# Shaping an antibody Fv against a bacterial nitroreductase

How can an antibody grip a surface that mixes greasy side chains, bare backbone and charges of both signs? This site on a bacterial nitroreductase, built from loops and stretches of helix, poses that problem. Covering nonpolar surface is generally favorable, but a polar group stripped of water needs a new partner.

Target sequence: MTAIGWNQKTIEEFHAKQGRGVGPWRDNLLLLTAKGVKSGDEITTPLVFRKDGDHYVVVASKGGAPHHPQWLHNLEANPIVEIELAKDGGTETFKAKAKPIMSGPERDRLYEHLSEVWPGFRDYQQRTERTIPVVVLERVPG

Starting Fv: VH: EVQLVESGGGLVQPGGSLRLSCAASEINFDYDLFRWVRQAPGKGLEWVSDIFDGSRADYADSVKGRFSISRDNSKNTMYLQMSDLRAEDTAVYYCARVPYMAPFEDPVWGQGTTVTVSS VL: DIQMTQSPASLSASVGDRVTISCQASQDIDNDLNWYQHKPGRAPKLLIFDADFPHTGVPSRFSGSGSGTHFTLTISSLQPEDIATYYCLQNFDYPITFGGGTKVEIK

Computed backbone of the complex, before any changes:
């Protein structure tokens, strides 16, 4: 997912369509909101996701850029994030604990799991020497 | 290799209209963002308009309601329709293609086309 | 709208000098800031993207820093070919906005 000004347009479309049929991502987007590391202001990023058991999974691909996206750094500093996704004809918003997986067999499994939804992730990994992290999002009870 | 060629600039009277064209050697409709940027004489760069996947577009406040960006994928061409032109619209207009899926790459720029609004 | 305030508007320095240009955003734009070099008669050239990442082929004397609202471009050792006007551009939200530019000249 890119971090250019089109994120704000994608967020607008997401809300207008209640998380469904959004651009080329269709129904496979969530909105992740995390605090900016320096300012503390909330920054919202649309991300492709897939459910894995009771958890949600996203990837820090940034289109295969050679460095990690800022939203990964933001959630590493403040791992309780807000998630919005489509539910029951509308959207649901909840808090989640973000758990990055930087490498290893579980990262590889989840990355391939996401690539089934968005095959472009395989191309992104090939564009860069960094291992693209996966982030597991676990709903916070309460 | 993508190449962009602007055309349609020229001299026009205040209140007049022009249509700028930006022809690309190739287009990826789903993955290319197209941009107009202008520079008035003695001034800095000013973003004018972007168009993304077909009809979704946005504009600088200075041109909203007067300019309309569009694209014709069958001709690999983007357009900027300018109406109600004013002296302050005098500028060199550049088109650019920004790869949406690789926004860290340098945009491909055209050579620019000059619009002069004068009586 | 996000306003980008760039300073100084112009500067003059000697070959080999360290040059610093700053850019202030009117709101938090995270790291969605690019630096462009623009020479007369040429298209703009991307130098730095995402605040601090050099674009391919950009000389190592160019570096960027910052996040949130305050950003800098540094030229560690000014060279004659660096005569240009430098612009920051925010890509965080529409309308997209440039800073006012910094004209860099050699003494």
């Amino acid at each position: 997912m890119t971090a250019i000004g089109w994120n704000q347009k994608t967020i607008e479309e997401f809300h207008a369509k209640q998380g469904r049929g959004v651009g080329p991502w269709r129904d496979n987007l969530l909105l992740l909101t995390a605090k900016g590391v320096k300012s503390g202001d909330e920054i919202t990023t649309p991300l492709v996701f897939r459910k894995d058991g009771d958890h949600y999974v996203v990837v820090a691909s940034k289109g295969g850029a050679p460095h990690h996206p800022q939203w990964l750094h933001n959630l590493e500093a403040n791992p309780i994030v807000e998630i919005e996704l489509a539910k029951d004809g509308g959207t649901e918003t909840f808090k989640a604990k973000a758990k990055p997986i930087m490498s290893g067999p579980e990262r590889d499994r989840l990355y391939e799991h996401l690539s089934e939804v968005w095959p472009g992730f395989r191309d992104y990994q090939q564009r860069t020497e960094r291992t693209i992290p996966v982030v597991v999002l676990e709903r916070v009870p309460g | 290799e993508v190449q962009l060629v602007e055309s349609g600039g020229g001299l026009v009277q205040p209140g007049g209209s022009l249509r700028l064209s930006c022809a690309a050697s190739e287009i990826n409709f789903d993955y290319d963002l197209f941009r107009w940027v202008r520079q008035a004489p003695g001034k800095g760069l000013e973003w004018v308009s972007d168009i993304f996947d077909g009809s979704r577009a946005d504009y600088a406040d200075s041109v909203k309601g007067r300019f309309s960006i569009s694209r014709d994928n069958s001709k690999n061409t983007m357009y900027l329709q300018m109406s109600d032109l004013r002296a302050e619209d005098t500028a060199v207009y550049y088109c650019a293609r920004v790869p949406y899926m690789a926004p860290f790459e340098d945009p491909v720029w055209g050579q620019g086309t000059t619009v002069t609004v004068s009586s | 709208d996000i306003q980008m305030t760039q300073s100084p508007a112009s500067l003059s320095a000697s070959v080999g000098d360290r040059v610093t240009i700053s850019c202030q955003a009117s709101q938090d734009i995270d790291n969605d800031l690019n630096w462009y070099q623009h020479k007369p008669g040429r298209a703009p050239k991307l130098l730095i993207f995402d605040a601090d990442f050099p674009h391919t082929g950009v000389p190592s004397r160019f570096s960027g820093s910052g996040s949130g609202t305050h950003f800098t471009l540094t030229i560690s050792s000014l060279q004659p070919e660096d005569i240009a006007t430098y612009y920051c551009l925010q890509n965080f939200d529409y309308p997209i906005t440039f800073g006012g530019g910094t004209k860099v000249e050699i003494k």

All structures and outcomes here are predictions from a model, and none has been checked by experiment. Numbering runs sequentially along each chain. Binder residues are marked heavy or light, and unmarked residues belong to the target. Each variant is made from the running best and compared with it.

## The CDR3 loops and the target's N-terminus

What happens when heavy Y100F and heavy F104Y move a hydroxyl within CDR-H3? The pair is predicted to boost binding and becomes the running best. Heavy Phe100 keeps the tyrosine's contacts with Trp6 and Trp25, adds Thr2 and Ala3, and forms a backbone hydrogen bond with Ala3. Heavy Tyr104 still lies against Gly64 and Ala65, but now also hydrogen-bonds to the exposed backbone of Gly63. Either substitution could be responsible.

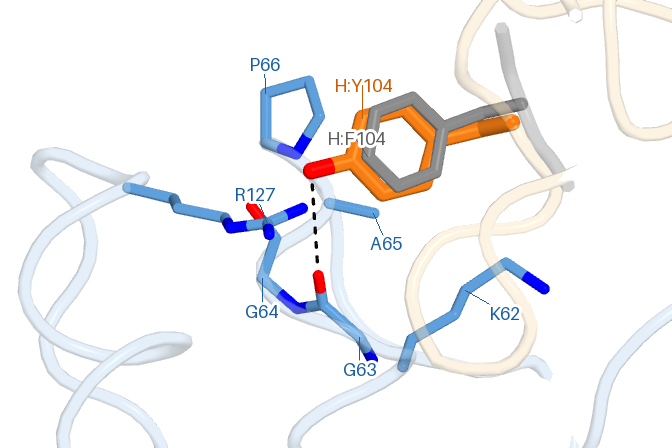
Heavy F104Y beside Gly63, Gly64 and Ala65, with the old side chain gray, the new one orange and target residues blue. The close-ups each come from a single predicted structure, whose polar contacts are dashed; some don't hold up in repeat predictions, and the text doesn't count them.

How does the Fv respond to light F49Q, in the framework, with light F92I, in CDR-L3? This variant is predicted to diminish binding. Light Phe49 originally rests against His67, and light Phe92 against Gln8. Losing the broad ring faces may cost packing, but the variant cannot be placed reliably, so its contacts are unknown.

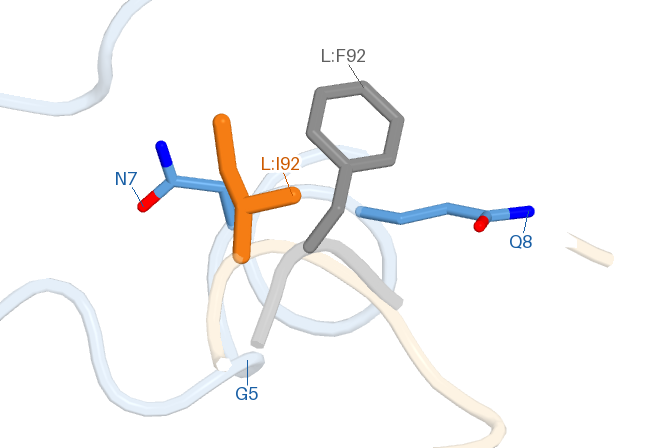
Light F92I near Gly5, Asn7 and Gln8.

What about heavy A102P with light F92D? Predicted binding falls sharply. Heavy Ala102 only grazes Gly63 and Arg127, while light Phe92 covers Gln8. Proline could constrain CDR-H3, and aspartate puts a charge where a ring was. Without a trustworthy model of the complex, both explanations are conjecture.

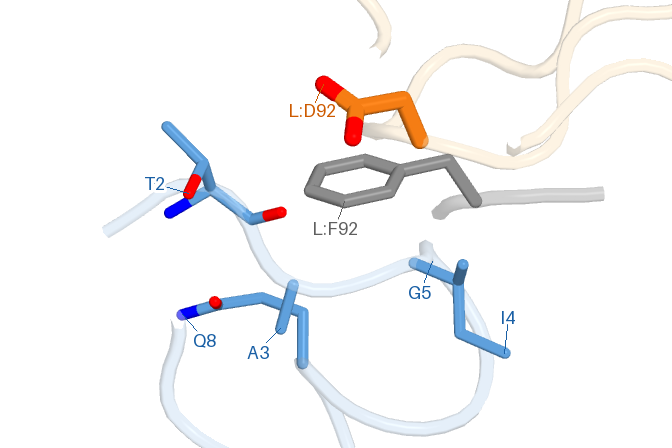
Light F92D near Ile4, Gly5 and Gln8.

Where does pairing light F92I with light Y94F lead? The combination is expected to diminish binding, and its placement is uncertain. Light Tyr94 contacts Gly5, Trp6 and Lys9 and hydrogen-bonds to Trp6; phenylalanine lacks its hydroxyl. Every variant that replaces light Phe92 has fared worse, which suggests its ring matters, though a second substitution is always present.

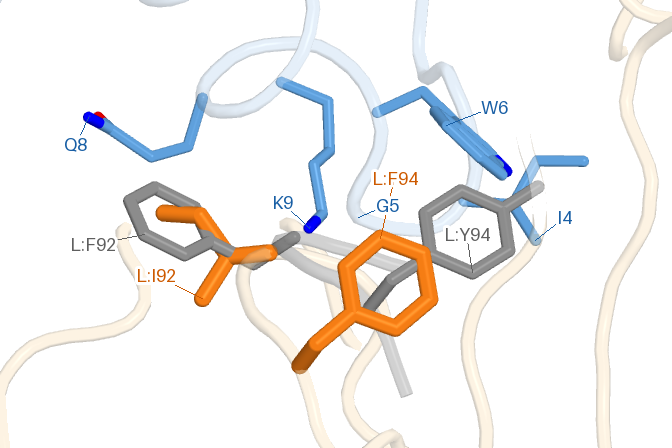
Light Y94F and light F92I near Gly5, Trp6, Gln8 and Lys9.

## The Trp6 helix and the His67 loop

What follows from heavy R56I in CDR-H2 and light N31Y in CDR-L1? Together they are predicted to boost binding, and both are carried forward. Heavy Arg56 touches Trp6 and forms a salt bridge with Glu13; isoleucine gives up the bridge and lies against Trp6, Lys9 and Glu13. Light Asn31 just brushes Gln70, whereas tyrosine rests on His67.

The Fv also shifts. Heavy Tyr31 reaches Pro24, heavy Asp50 reaches Trp6 and heavy Phe52 reaches Trp25. Meanwhile heavy Phe100 leaves Trp6, heavy Met101 leaves Tyr124 and heavy Tyr104 loses its hydrogen bond. The new packing apparently outweighs these losses.

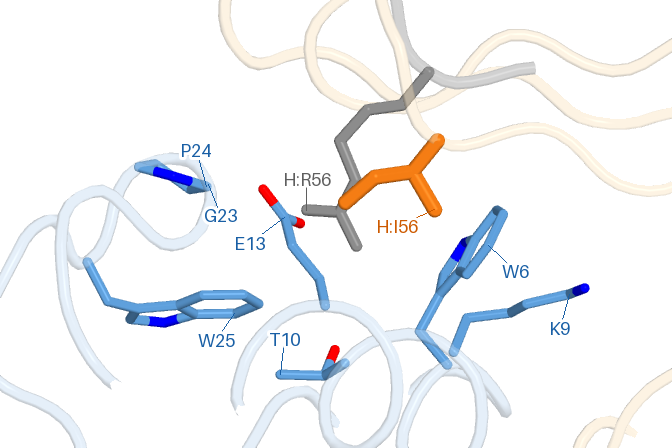
Heavy R56I among Trp6, Lys9, Glu13 and Pro24.

How do heavy D58S and light Y94E play out near Lys9? Predicted binding is essentially unchanged, so the running best stands. Heavy Ser58 touches Lys9 but lacks the aspartate's salt bridge. Light Glu94 contacts Lys9 in place of Gly5 and Trp6, losing the tyrosine's hydrogen bond. Heavy Asp50 gains a hydrogen bond to Trp6, which may compensate.

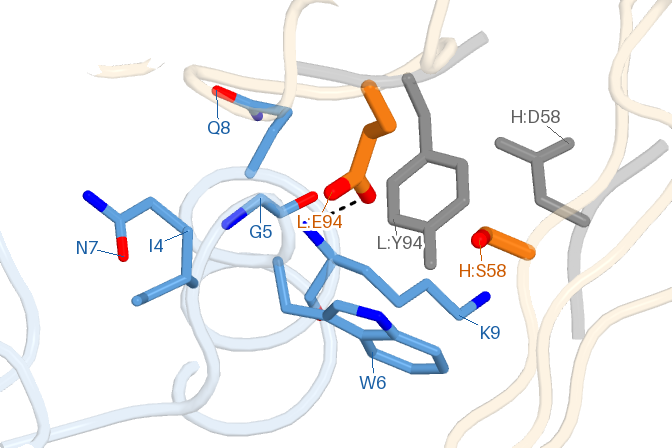
Light Y94E and heavy D58S near Gly5, Trp6 and Lys9.

What is the effect of heavy F100V with light D52N, in CDR-L2? They are predicted to diminish binding. Heavy Phe100 spans Thr2, Pro24, Trp25 and Trp118; valine keeps only Trp118, though its backbone hydrogen-bonds to Tyr124. Light Asn52 loses the aspartate's hydrogen bond to His67 and scarcely reaches it. The bridge from heavy Asp58 to Lys9 also disappears. Valine may be too short, but the losses cannot be separated.

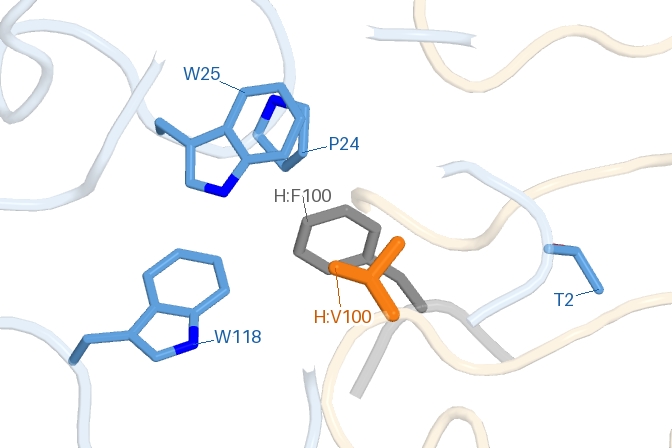
Heavy F100V among Thr2, Pro24, Trp25 and Trp118.

What do the charges of heavy F52D and light Y94R do? A large drop in binding is predicted, with no dependable placement of the Fv. Heavy Phe52 sits against Trp6, Pro24 and Trp25, a nonpolar patch that probably repays little of the cost of burying aspartate. Arginine replaces the light-chain tyrosine beside Gly5 and Trp6, and might be repelled by nearby Lys9.

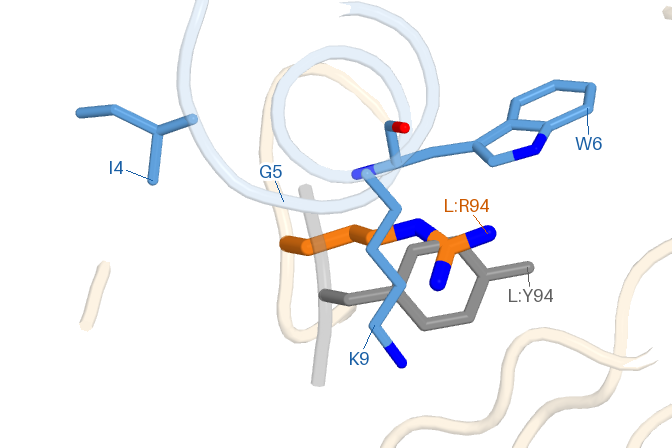
Light Y94R near Gly5, Trp6 and Lys9.

How does light Y31D fare alone? It is predicted to diminish binding. Aspartate abandons the tyrosine's His67 contact for a salt bridge with Lys62 and a hydrogen bond to the backbone of Gln70. The Fv shifts, bringing light Asp28 to Ser39 and Ile43 while taking heavy Asp50 off Trp6 and heavy Phe52 off Trp25. The new polar bonds seem a poor exchange for that packing.

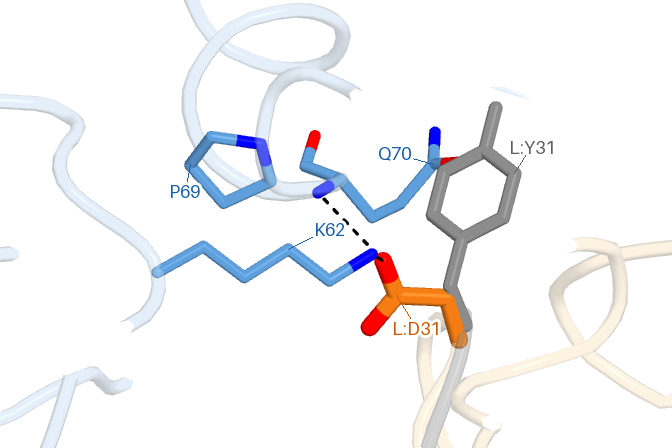
Light Y31D near Lys62 and Gln70, with the old binder laid onto the new pose.

## The heavy-chain loops and the light-chain rim

What comes of heavy M101L with heavy Y104F? The model predicts little change in binding, and neither is kept. Heavy Leu101 covers Trp118 and Gly120 as methionine does. Heavy Phe104 stays against Gly63 and Ala65, trading Ala3 for Gly64, while heavy Phe100 slips off Pro24. The tyrosine's hydroxyl, no longer bonded to Gly63 in the running best, appears dispensable.

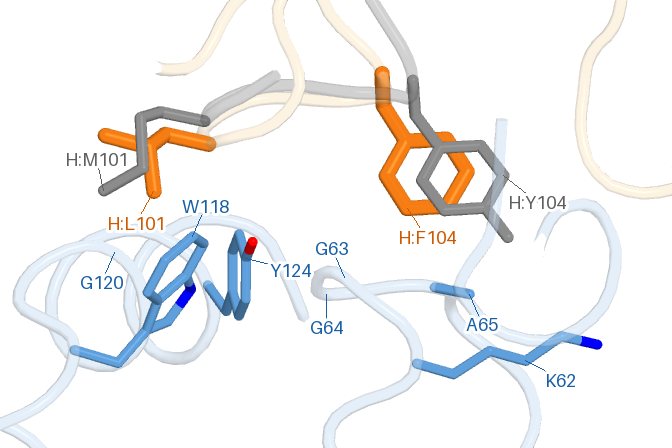
Heavy Y104F and heavy M101L near Gly63, Gly64, Ala65, Trp118 and Gly120.

What if heavy F52L is combined with heavy F100Y? Binding is predicted to stay about level, leaving the running best in place. Heavy Leu52 preserves the contacts with Trp6, Pro24 and Trp25, so an aromatic ring seems unnecessary there. Heavy Tyr100 keeps Trp25 and gains Met1, but loses Thr2, Pro24 and Trp118. Opposing effects could be cancelling.

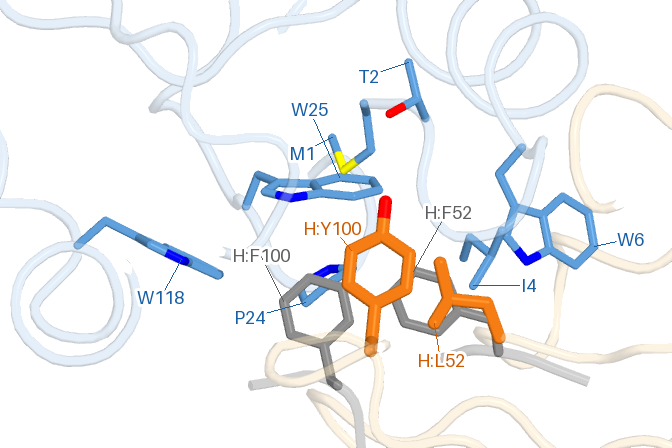
Heavy F100Y and heavy F52L near Met1, Trp6, Pro24, Trp25 and Trp118.

How does the interface take heavy F100W with light D52W? These substitutions are predicted to diminish binding greatly. One tryptophan must fit the phenylalanine's place among Thr2, Pro24, Trp25 and Trp118, and the other replaces a small hydrogen-bonding partner of His67. Crowding is plausible at either site, but the modelled complex is too uncertain to show it.

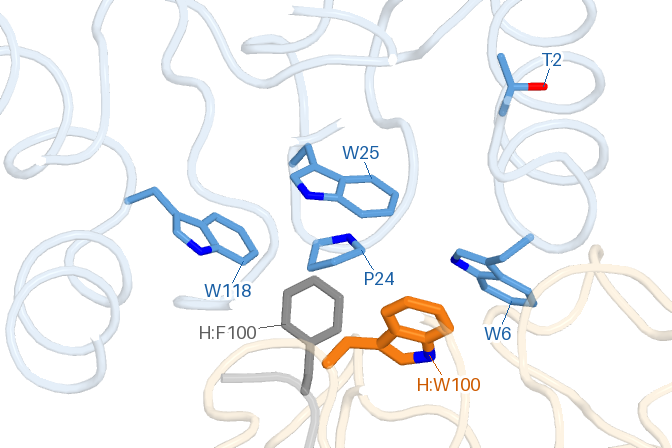
Heavy F100W among Thr2, Pro24, Trp25 and Trp118.

What results from heavy A57L and heavy Y104T? Weaker binding is predicted. Heavy Leu57 turns the alanine's glancing contacts with Trp6 and Lys9 into packing, yet heavy Ile56 loses Trp6 and Glu13, and heavy Asp50 loses Trp6. Heavy Thr104 gives up Ala3, Gly63 and Ala65 and only skims Arg127. Heavy Phe100 gains Trp6 and light Asp50 gains Ala65, apparently too little to offset the lost ring, the disturbed CDR-H2, or both.

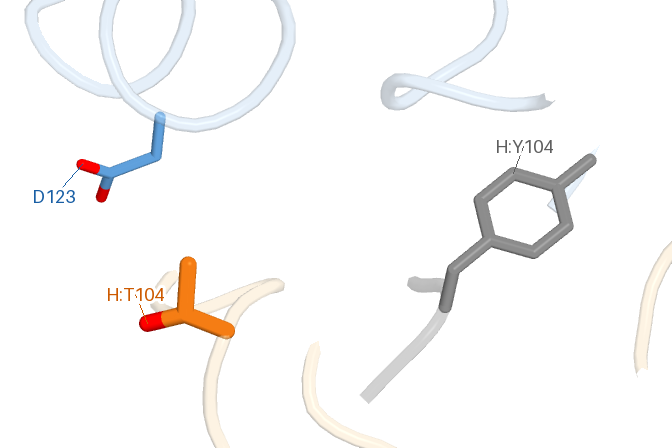
Heavy Y104T near Asp123, with the old binder laid onto the new pose.

What does light Y31K do by itself? This substitution is predicted to diminish binding. Lysine hardly reaches His67, and heavy Phe100 exchanges Pro24 for Met1. Since both charges fare worse than tyrosine here, the likely common cause is the loss of a ring against the histidine.

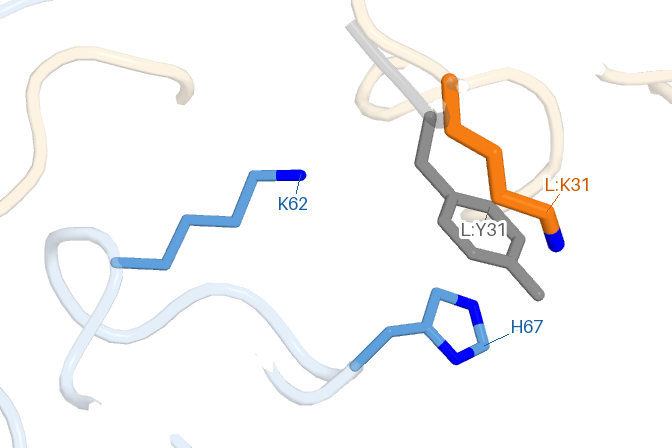
Light Y31K near Lys62 and His67.

And light F49Y with light D52Y? Predicted binding declines steeply, and the Fv's position is unresolved. Light Phe49, now against Pro66, acquires a hydroxyl, while a bulky ring replaces the aspartate bonded to His67. Asparagine, tryptophan and tyrosine at light position 52 have all accompanied losses. That points to a role for aspartate, although none is tested alone.

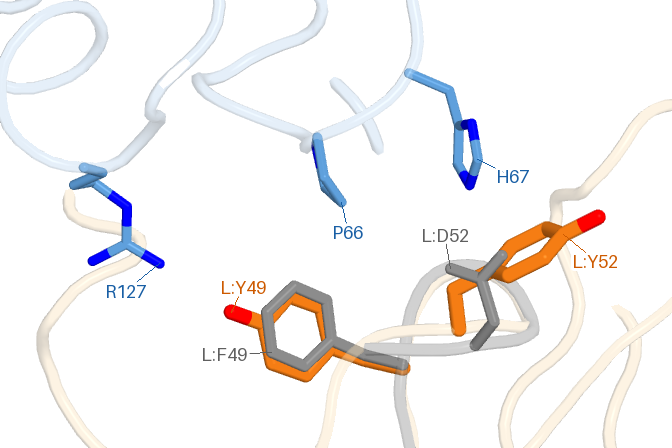
Light D52Y and light F49Y near Pro66 and His67, with the variant laid onto the earlier design's pose.

## The surface from Trp6 to Trp118

What happens with heavy F52L and light Y94L? The pair is predicted to boost binding and becomes the running best. Heavy Leu52 retains Trp6, Pro24 and Trp25. Light Leu94 loses the tyrosine's hydrogen bond to Trp6 but stays against it, and pairs backbone to backbone with Gly5.

Heavy Asp50 now hydrogen-bonds to Trp6, the backbone of heavy Ala57 bonds to Lys9, and heavy Phe100 reaches Ile4. Heavy Asp58 loses its salt bridge, but heavy Asp53 escapes the like charge of Glu13. The smaller side chains may allow a closer fit, though neither can be credited alone.

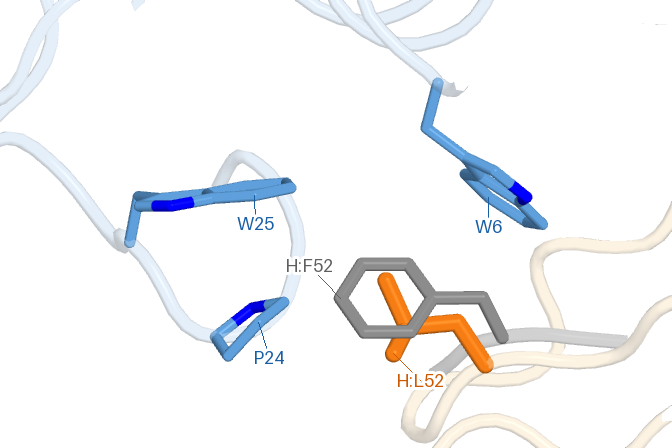
Heavy F52L against Trp6, Pro24 and Trp25.

What is the effect of heavy F100L alone? It is predicted to boost binding substantially and is kept. Leucine holds Ile4, Pro24 and Trp118, releases Trp25, and makes a backbone hydrogen bond to Tyr124. Light Asp50 gains a bond to the backbone of His67, and light Asn91 contacts Ile4. The valine variant also bonds to Tyr124, so that bond is no guarantee of a gain. Leucine may be compact enough to permit it while still reaching Pro24.

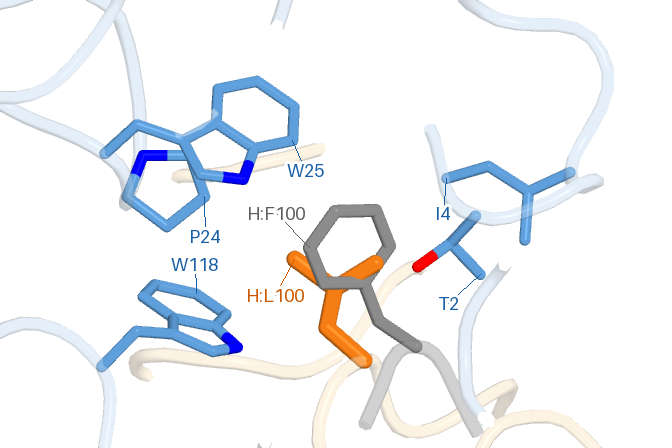
Heavy F100L among Ile4, Pro24, Trp25 and Trp118.

## What this target wants from a binder

The heavy F100L variant is the overall best, with a confidently modelled interface and predicted binding far stronger than at the start. It carries heavy F52L, R56I, Y100L and F104Y, with light N31Y and Y94L.

Its sequence: VH: EVQLVESGGGLVQPGGSLRLSCAASEINFDYDLFRWVRQAPGKGLEWVSDILDGSIADYADSVKGRFSISRDNSKNTMYLQMSDLRAEDTAVYYCARVPLMAPYEDPVWGQGTTVTVSS VL: DIQMTQSPASLSASVGDRVTISCQASQDIDYDLNWYQHKPGRAPKLLIFDADFPHTGVPSRFSGSGSGTHFTLTISSLQPEDIATYYCLQNFDLPITFGGGTKVEIK

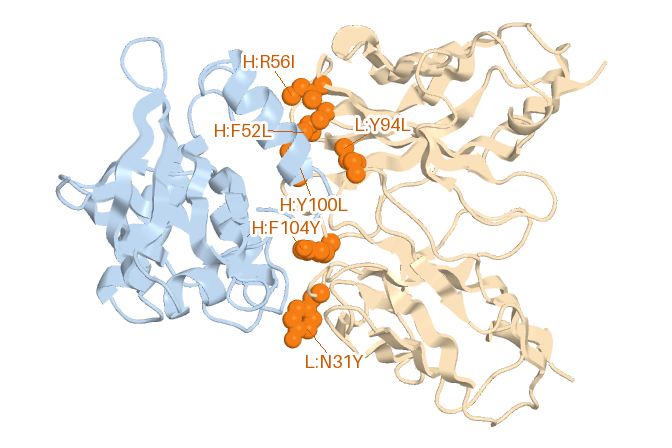
The whole final complex, with the target pale blue, the binder pale orange and side chains that differ from the start shown as orange spheres.

The predictions favor medium-sized nonpolar side chains over Ile4, Trp6, Pro24, Trp25 and Trp118. The clearest case is leucine at heavy 100. Leucines at heavy 52 and light 94, and isoleucine at heavy 56, are supported only in pairs. Rings are favored at light 31, against His67, and probably at heavy 104, where tyrosine or phenylalanine covers the flat stretch from Gly63 to Ala65.

Polar contacts complete the modelled interface. Heavy Asp50 hydrogen-bonds to Trp6, light Asn91 and Leu94 pair with the Gly5 backbone, and light Asp52 bonds to His67. Light Asp30, Asp32 and Asp50 form salt bridges with Lys62, light Asp28 with Lys38, and heavy Glu105 with Arg127.

The predictions argue against either charge at light 31, and against sacrificing packing to gain a salt bridge. With less certainty, because the substitutions come in pairs, they also disfavor aspartate at heavy 52, arginine at light 94, valine or tryptophan at heavy 100, proline at heavy 102, threonine at heavy 104, and replacing light Phe49, Asp52 or Phe92.